The site on this target mixes opposite charges at close range. Glutamates lie among lysines and an arginine on a stretch of helix and loop, with only scattered nonpolar side chains between them. A binder has to pair with both kinds of charge while finding enough hydrocarbon surface to rest against. The target is DNA-directed RNA polymerase subunit Rpo4 from a Candidatus Woesearchaeota archaeon, possibly a single domain of it, and the binder is an antibody Fv. All structures and outcomes here are computed predictions, and none comes from an experiment.

Target sequence: MNPEMISEESISMVEVKERLDKIKKDSELSFRAQKTQDYLTHNTLISTAKKAQELKQKIVELEIPRFKENHIIKVIDTMPISVEELKSILSAYPVSVTNDNLKKIVDVVDDYRK

Starting design: VH: EVQLVESGGGLVQPKGSLKLSCAASGFTFSKFWMNWVRQAPGKGLEWVARIKHKSWNYATYYADSVKDRFTISRDDSQSMLYLQMNNLKTEDTAMYYCVRLLLEYTDGHLVRAFDYWGQGTLVTVSA VL: DIQMTQSTSSLSASLGDRVTISCRASQDIDDELNWYQQKPDGTVKVLIYYASNLYSGVPSRFSGSGSGTDYSLTISNLEQEDIATYFCQQLYGGRATFGGGTKLEIK

Modelled complex:
Amino acid sequence: MNPEMISEESISMVEVKERLDKIKKDSELSFRAQKTQDYLTHNTLISTAKKAQELKQKIVELEIPRFKENHIIKVIDTMPISVEELKSILSAYPVSVTNDNLKKIVDVVDDYRK
Amino acid sequence: EVQLVESGGGLVQPKGSLKLSCAASGFTFSKFWMNWVRQAPGKGLEWVARIKHKSWNYATYYADSVKDRFTISRDDSQSMLYLQMNNLKTEDTAMYYCVRLLLEYTDGHLVRAFDYWGQGTLVTVSA
Amino acid sequence: DIQMTQSTSSLSASLGDRVTISCRASQDIDDELNWYQQKPDGTVKVLIYYASNLYSGVPSRFSGSGSGTDYSLTISNLEQEDIATYFCQQLYGGRATFGGGTKLEIK
């Protein structure tokens, strides 16, 4: 299941999960929304949307040239553990990031993994 | 409402020193990077210095024209920004502005701009 | 440092006119260009960020355009309150630099 099918906005999977959890608290979810909630419950790697927003802001503050919001959200959704993993993730995008900047991203992600 | 109020300007002789202050209110000061920007009389704007917040260890950056003479600092508990100016030169004569840097995504667009400016404080360096 | 050039230092126009203020960067700045308005009393406000996005609360008669090294601010339907000096600014290199400013006067 592909999380992008829920929304065209650039939001993290953990944020979508929290929105669905709030809706379910107040009303029933549609069949498609329930399938999405089931997927997200098992596939989010960061604990809360609040922590995801904090991580997003920290990555923005690295001031990495040409590194856009969709790249940042992908990092949050995948939580890479190494520079090599991050390079592989970013190979799907037309973005060039220096090794020094890749290291900075991984270091920041590590702070939110614990 | 966001407010930035500078103080400490005045008349100083060359090679003298002066410390500028900026009182911030209406926002969480400790979450923002802060800057000083100056404008010589009848001239354009020149960025002077930047200080990051605590999560970046308060890292500082300076324009080449002021490096090693000026020191930017902050006190997050009092929401104050400072600029210590030493070994002043006549070309340092300017209105000095306290400036907030906004750096965040809003509706998919990166806002990276000096979004709030103080009224300025005048520094005059003359013999 | 990246040099920002505003080739026109002053400009006169009539109320209701459309004016365009130009700004050129010494290198490609990937649209990381802002426009600021400085009123005669010294008050400075941001108008445009990232080359073409209107900052919150700014009248829609202001617009920005351009890419690479060449950028413009356009003011349509000039009003008396638009008397100001306009500065472009880059933040691409991390060390902000400003154009020399363009002073706009109403005839």

Binder residues carry H: or L: for the heavy or light chain, and target residues have no prefix. Numbering is sequential along each chain. Each variant is compared with the template, the best design up to that point.

At the start, H:Trp33, H:His53 and H:Trp56 gather around the helical Glu61, and H:Arg112 forms a salt bridge with Glu63. H:Leu103 and H:Tyr105 in CDR-H3 lie against Val60. The light chain meets the basic loop residues Arg66 and Lys68 through L:Asp30, L:Tyr50 and L:Tyr92.

The first variant combines H:H53R, H:W56Y, H:Y105W and H:L110V, and predicted binding is greatly reduced. In the template, H:His53 and H:Trp56 of CDR-H2 both hydrogen-bond to Glu61, H:Tyr105 bonds to the Glu69 backbone, and H:Leu110 grazes Val60. The variant has no reliable pose, so its contacts cannot be read.

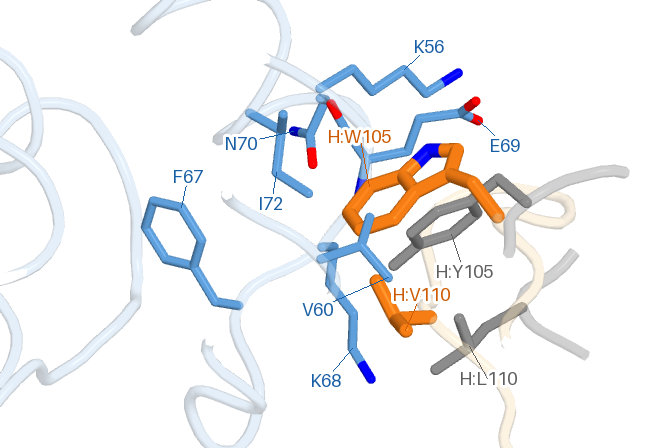
H:Y105W and H:L110V, laid onto the template's pose near Lys56, Val60 and Glu69, with old side chains gray, new ones orange and target residues blue. These views use one predicted model apiece and draw its polar contacts as dashes; a bond that most other predictions lack is treated as absent in the text.

H:S55R with L:D30Y underperforms in silico. The arginine turns a marginal CDR-H2 contact into packing against Lys58 and Glu61 and a salt bridge with Glu61. The neutral tyrosine in CDR-L1 still lies against Arg66 but gives up the aspartate's salt bridges to Arg66 and Lys68. Hydrogen bonds from CDR-H3 to Gln57 and Glu69 also disappear. These losses plausibly outweigh the new ion pair.

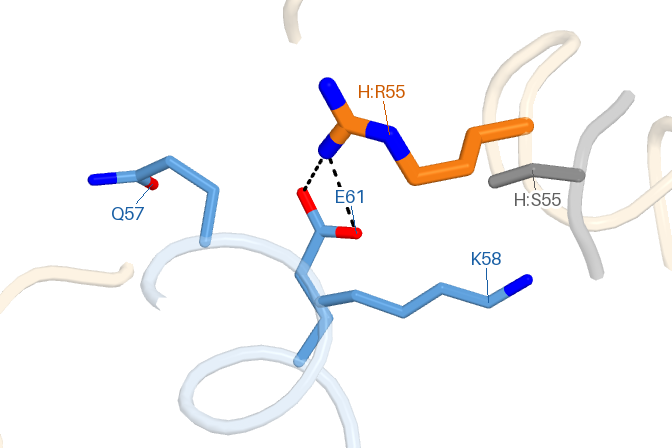
H:S55R beside Gln57, Lys58 and Glu61.

Pairing H:K52H with L:D30E sharply reduces predicted binding and leaves the complex without a dependable pose. H:Lys52 sits at the edge of contact with Glu63, and histidine is shorter and mostly uncharged. Glutamate keeps the charge that L:Asp30 presents to Arg66 and Lys68 but moves it farther out. Either replacement could be responsible.

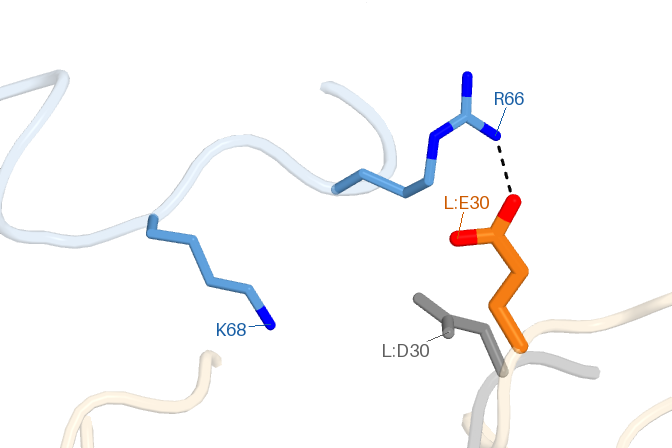
L:D30E beside Arg66 and Lys68.

A variant carrying H:W56F, H:L103V, H:Y105L and H:V111I underperforms by a wide margin. It shrinks the side chains that cover Lys58, Val60, Glu61 and Leu62, while H:Val111 has no stable contact to lose. No convincing complex emerges to show which replacement matters.

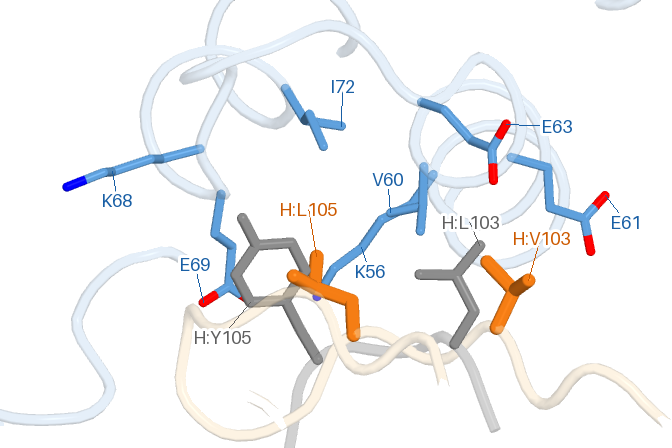
H:Y105L and H:L103V among Lys56, Val60, Glu61 and Glu69.

H:G108N alone is enough to reduce predicted binding severely, and the pose becomes uncertain. The CDR-H3 glycine only brushes Glu69, so lost contact explains little. The loop may need a backbone conformation that glycine allows, or there may be no room for a side chain.

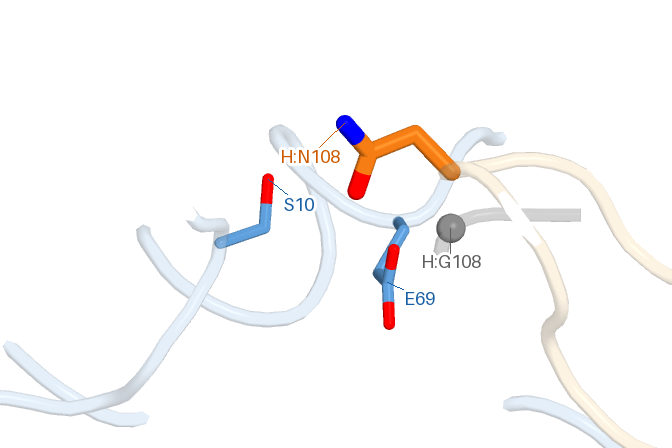
H:G108N, laid onto the template's pose near Ser10 and Glu69.

With H:L103I, predicted binding is improved, and this variant becomes the template. The backbone hydrogen bond to Gln57 remains, but the leucine's packing against Val60 and Glu61 is no longer seen, so the contacts at this position do not explain the gain. Isoleucine branches next to the backbone and might steady CDR-H3.

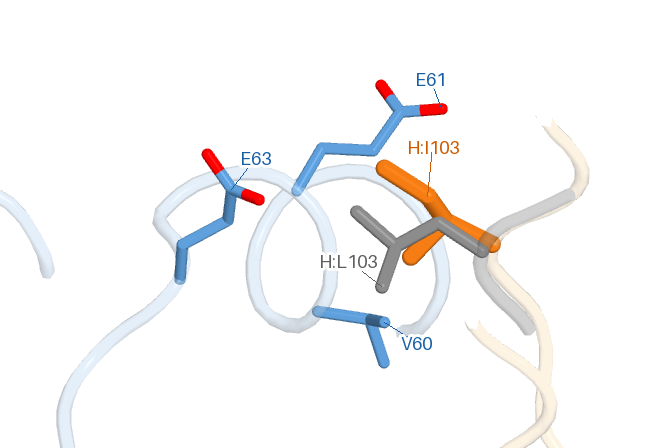
H:L103I beside Val60, Glu61 and Glu63.

Together, H:W56I, H:E104G, H:Y105L and H:R112S underperform badly in silico, with no trustworthy pose. Serine cannot reproduce the salt bridge from H:Arg112 to Glu63, and the aliphatic replacements cannot hydrogen-bond to Glu61 and Glu69 as the aromatics do. H:Glu104 hardly reaches Gln57, though glycine there could loosen the loop.

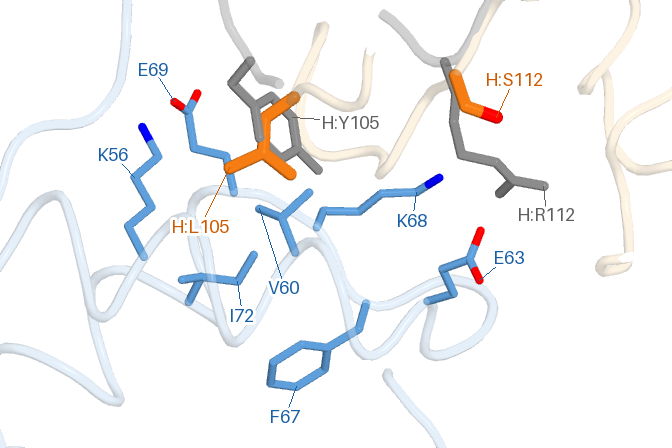
H:Y105L and H:R112S, laid onto the template's pose near Val60, Glu63 and Glu69.

Predicted binding is reduced by H:I103M with H:Y105F. Methionine keeps the backbone bond to Gln57 and adds packing against Val60, Glu61 and Glu63. Phenylalanine stays on Val60 and Glu69 and trades Lys68 for Lys56 and Ile72, but it lacks the hydroxyl for bonding to the Glu69 backbone. Broader packing does not by itself make a better design.

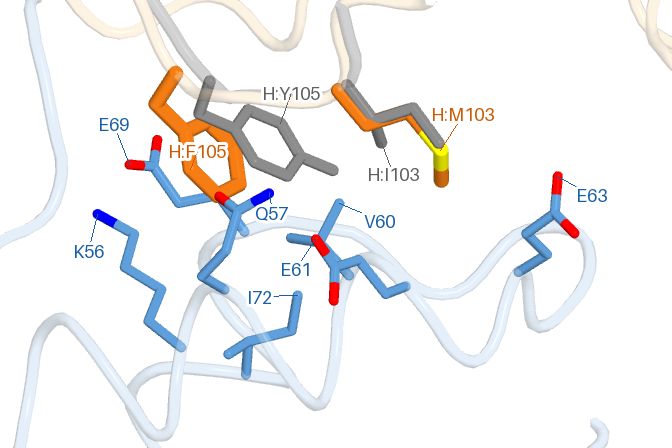
H:Y105F and H:I103M among Lys56, Val60, Glu61, Glu69 and Ile72.

The combination of H:H53R, H:W56L, H:I103L and L:Y92L falls far below the template in silico, and its placement on the target is unresolved. It alters both hydrogen-bond partners of Glu61 in CDR-H2, undoes the favorable isoleucine and removes a CDR-L3 ring that now only skims Arg66. Their separate costs are unknown.

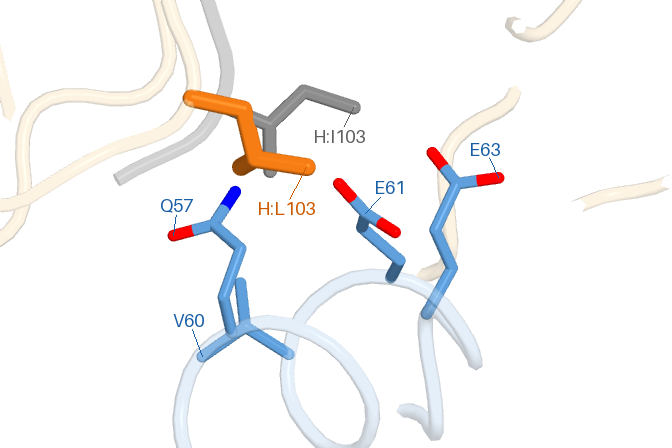
H:I103L beside Gln57, Val60, Glu61 and Glu63.

H:W56F with H:T106L also brings a large reduction in predicted binding and no credible pose. H:Thr106 has no lasting contact with the target, whereas H:Trp56 covers Lys58, Glu61 and Leu62 and donates a hydrogen bond to Glu61. The tryptophan is therefore the likelier loss.

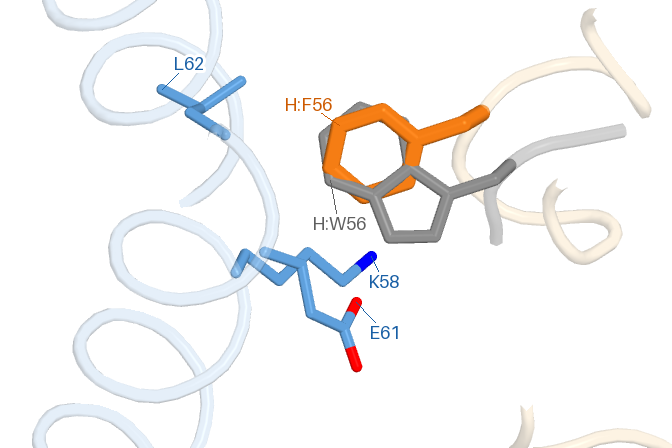
H:W56F beside Lys58, Glu61 and Leu62.

On its own, H:Y105L underperforms the template. Leucine still rests on Val60 and Glu69 but loses the contact with Lys68 and the hydrogen bond to the Glu69 backbone. New packing of H:Leu110 against Glu63 apparently does not compensate in this template.

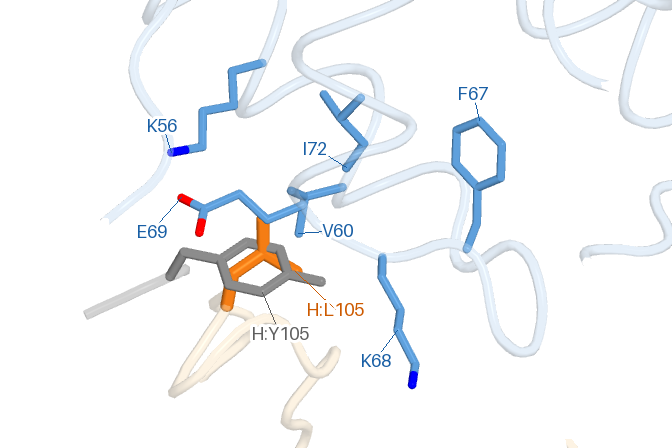
H:Y105L among Val60, Lys68 and Glu69.

As a single replacement, H:W56F greatly reduces predicted binding, and the Fv no longer settles in a reliable position. Phenylalanine is smaller than tryptophan and has no ring NH to offer Glu61. This template seems to depend on that bond, the larger ring, or both.

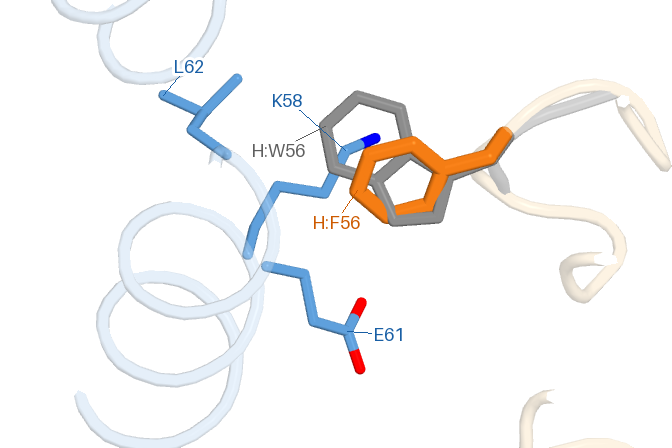
H:W56F, laid onto the template's pose near Lys58, Glu61 and Leu62.

The set H:H53R, H:W56R, H:Y105F and L:R95P heavily underperforms in silico, again without an interpretable pose. Arginines could in principle pair with Glu61, but they replace compact rings with long, flexible cations, and the basic Lys58 is close by. The tyrosine's bond to Glu69 is also forfeited, while L:Arg95 has no regular target contact.

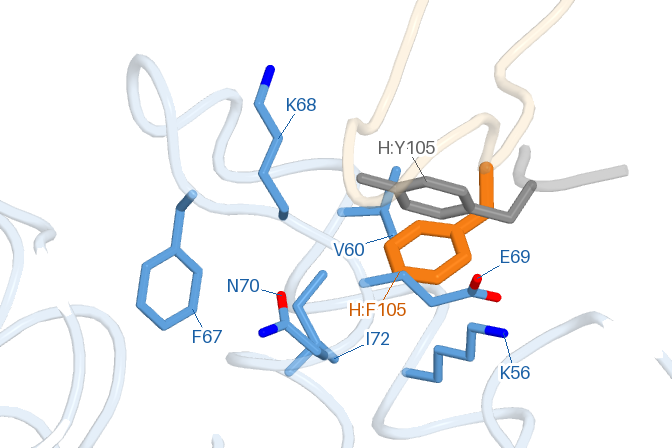
H:Y105F, laid onto the template's pose near Val60, Lys68 and Glu69.

For H:H53V, H:E104Q, H:Y105W and H:G108N together, predicted binding is strongly reduced and the binding mode is unclear. Valine cannot hydrogen-bond to Glu61, glutamine removes a charge near Gln57, and tryptophan adds bulk over Val60. The asparagine, already damaging alone in the starting design, may be sufficient to explain the result.

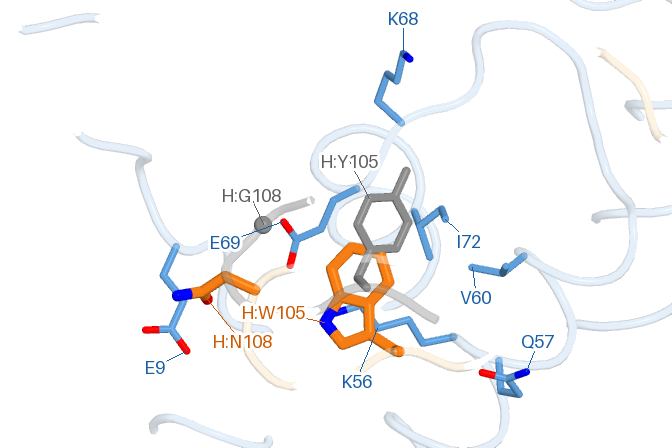
H:Y105W and H:G108N among Lys56, Val60, Lys68 and Glu69.

H:W33F with H:L110P outperforms the template and replaces it. The smaller CDR-H1 ring keeps its packing against Glu61 but leaves Glu63, and the proline gives up the leucine's faint contact with Val60. The gains appear elsewhere: H:Arg50 forms a salt bridge with Glu63, H:Trp56 reaches Val108, and H:Ile103 packs against Glu61. Phenylalanine may make room around Glu63 and proline may stiffen CDR-H3, but neither is tested alone.

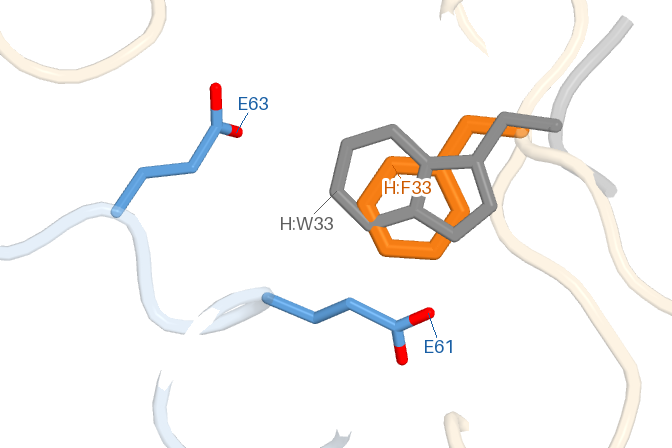
H:W33F beside Glu61 and Glu63.

Predicted binding is improved by H:W56F, H:Y105L, L:E32D and L:G94I together, and all are carried forward. H:Phe56 still covers Lys58, Glu61 and Leu62, though it loses Val108 and the hydrogen bond to Glu61. H:Leu105 keeps Val60 and Glu69 and exchanges Ile72 for Lys56. In CDR-L3, L:Ile94 packs against Glu63, which the glycine scarcely reached, while neither acid at L:32 makes a persistent contact. H:Lys52 now bonds to the Glu61 backbone and forms a salt bridge with Glu63, and H:Phe33 regains Glu63, although H:Ile103 loses Gln57 and Val60.

Both heavy-chain replacements were unfavorable alone in the preceding template, so their effect appears to depend on context. The added contacts around Glu61 and Glu63 may make the tryptophan dispensable, and the tyrosine had already lost its bond to Glu69 before this variant. No single replacement can be credited.

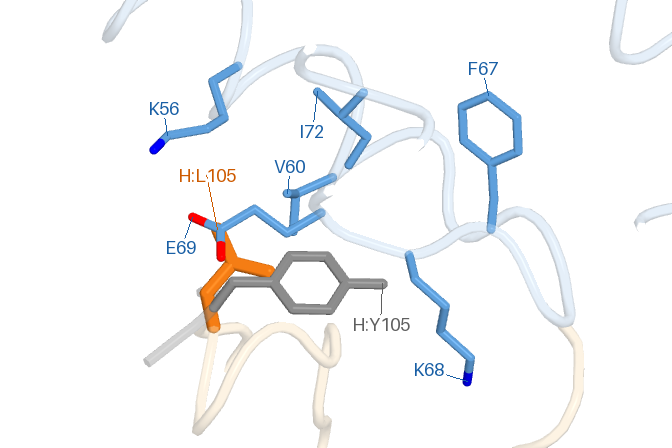
H:Y105L among Lys56, Val60, Glu69 and Ile72.

This last variant is the best overall. It differs from the start by H:W33F, H:W56F, H:L103I, H:Y105L, H:L110P, L:E32D and L:G94I. Its predicted binding is greatly improved over the starting design, although the modelled interface is only moderately certain.

Final design: VH: EVQLVESGGGLVQPKGSLKLSCAASGFTFSKFFMNWVRQAPGKGLEWVARIKHKSFNYATYYADSVKDRFTISRDDSQSMLYLQMNNLKTEDTAMYYCVRLLIELTDGHPVRAFDYWGQGTLVTVSA VL: DIQMTQSTSSLSASLGDRVTISCRASQDIDDDLNWYQQKPDGTVKVLIYYASNLYSGVPSRFSGSGSGTDYSLTISNLEQEDIATYFCQQLYGIRATFGGGTKLEIK

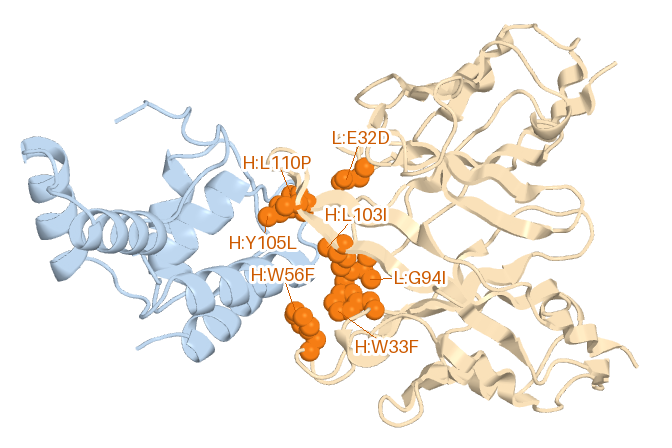
The whole final complex, with the target pale blue, the binder pale orange and the side chains that differ from the start as orange spheres.

The predictions favor a binder that surrounds Glu61 and Glu63 with both polar partners and nonpolar cover. H:Arg50, H:Lys52 and H:Arg112 supply positive charge to Glu63, and H:His53 hydrogen-bonds to Glu61. H:Phe33, H:Ile103 and L:Ile94 pack against one or both glutamates, with isoleucine preferred to leucine at H:103. An aromatic ring at H:56 covers Lys58 and Leu62, and a hydrophobic side chain at H:105 covers Val60. The basic loop is best met by acids, with L:Asp28 and L:Asp30 pairing with Arg66 and L:Asp30 also with Lys68. L:Tyr92 lies against Pro65 and Arg66, H:Pro110 against Phe67 and Lys68, and H:Gly108 bonds backbone to backbone with Glu69.

The clearest things to avoid are asparagine at H:108 and shrinking H:Trp56 or H:Tyr105 without supporting changes elsewhere. Every variant that replaces H:His53, H:Arg112 or L:Asp30 also underperforms in silico, so the predictions favor keeping them, although each is only ever changed alongside other residues.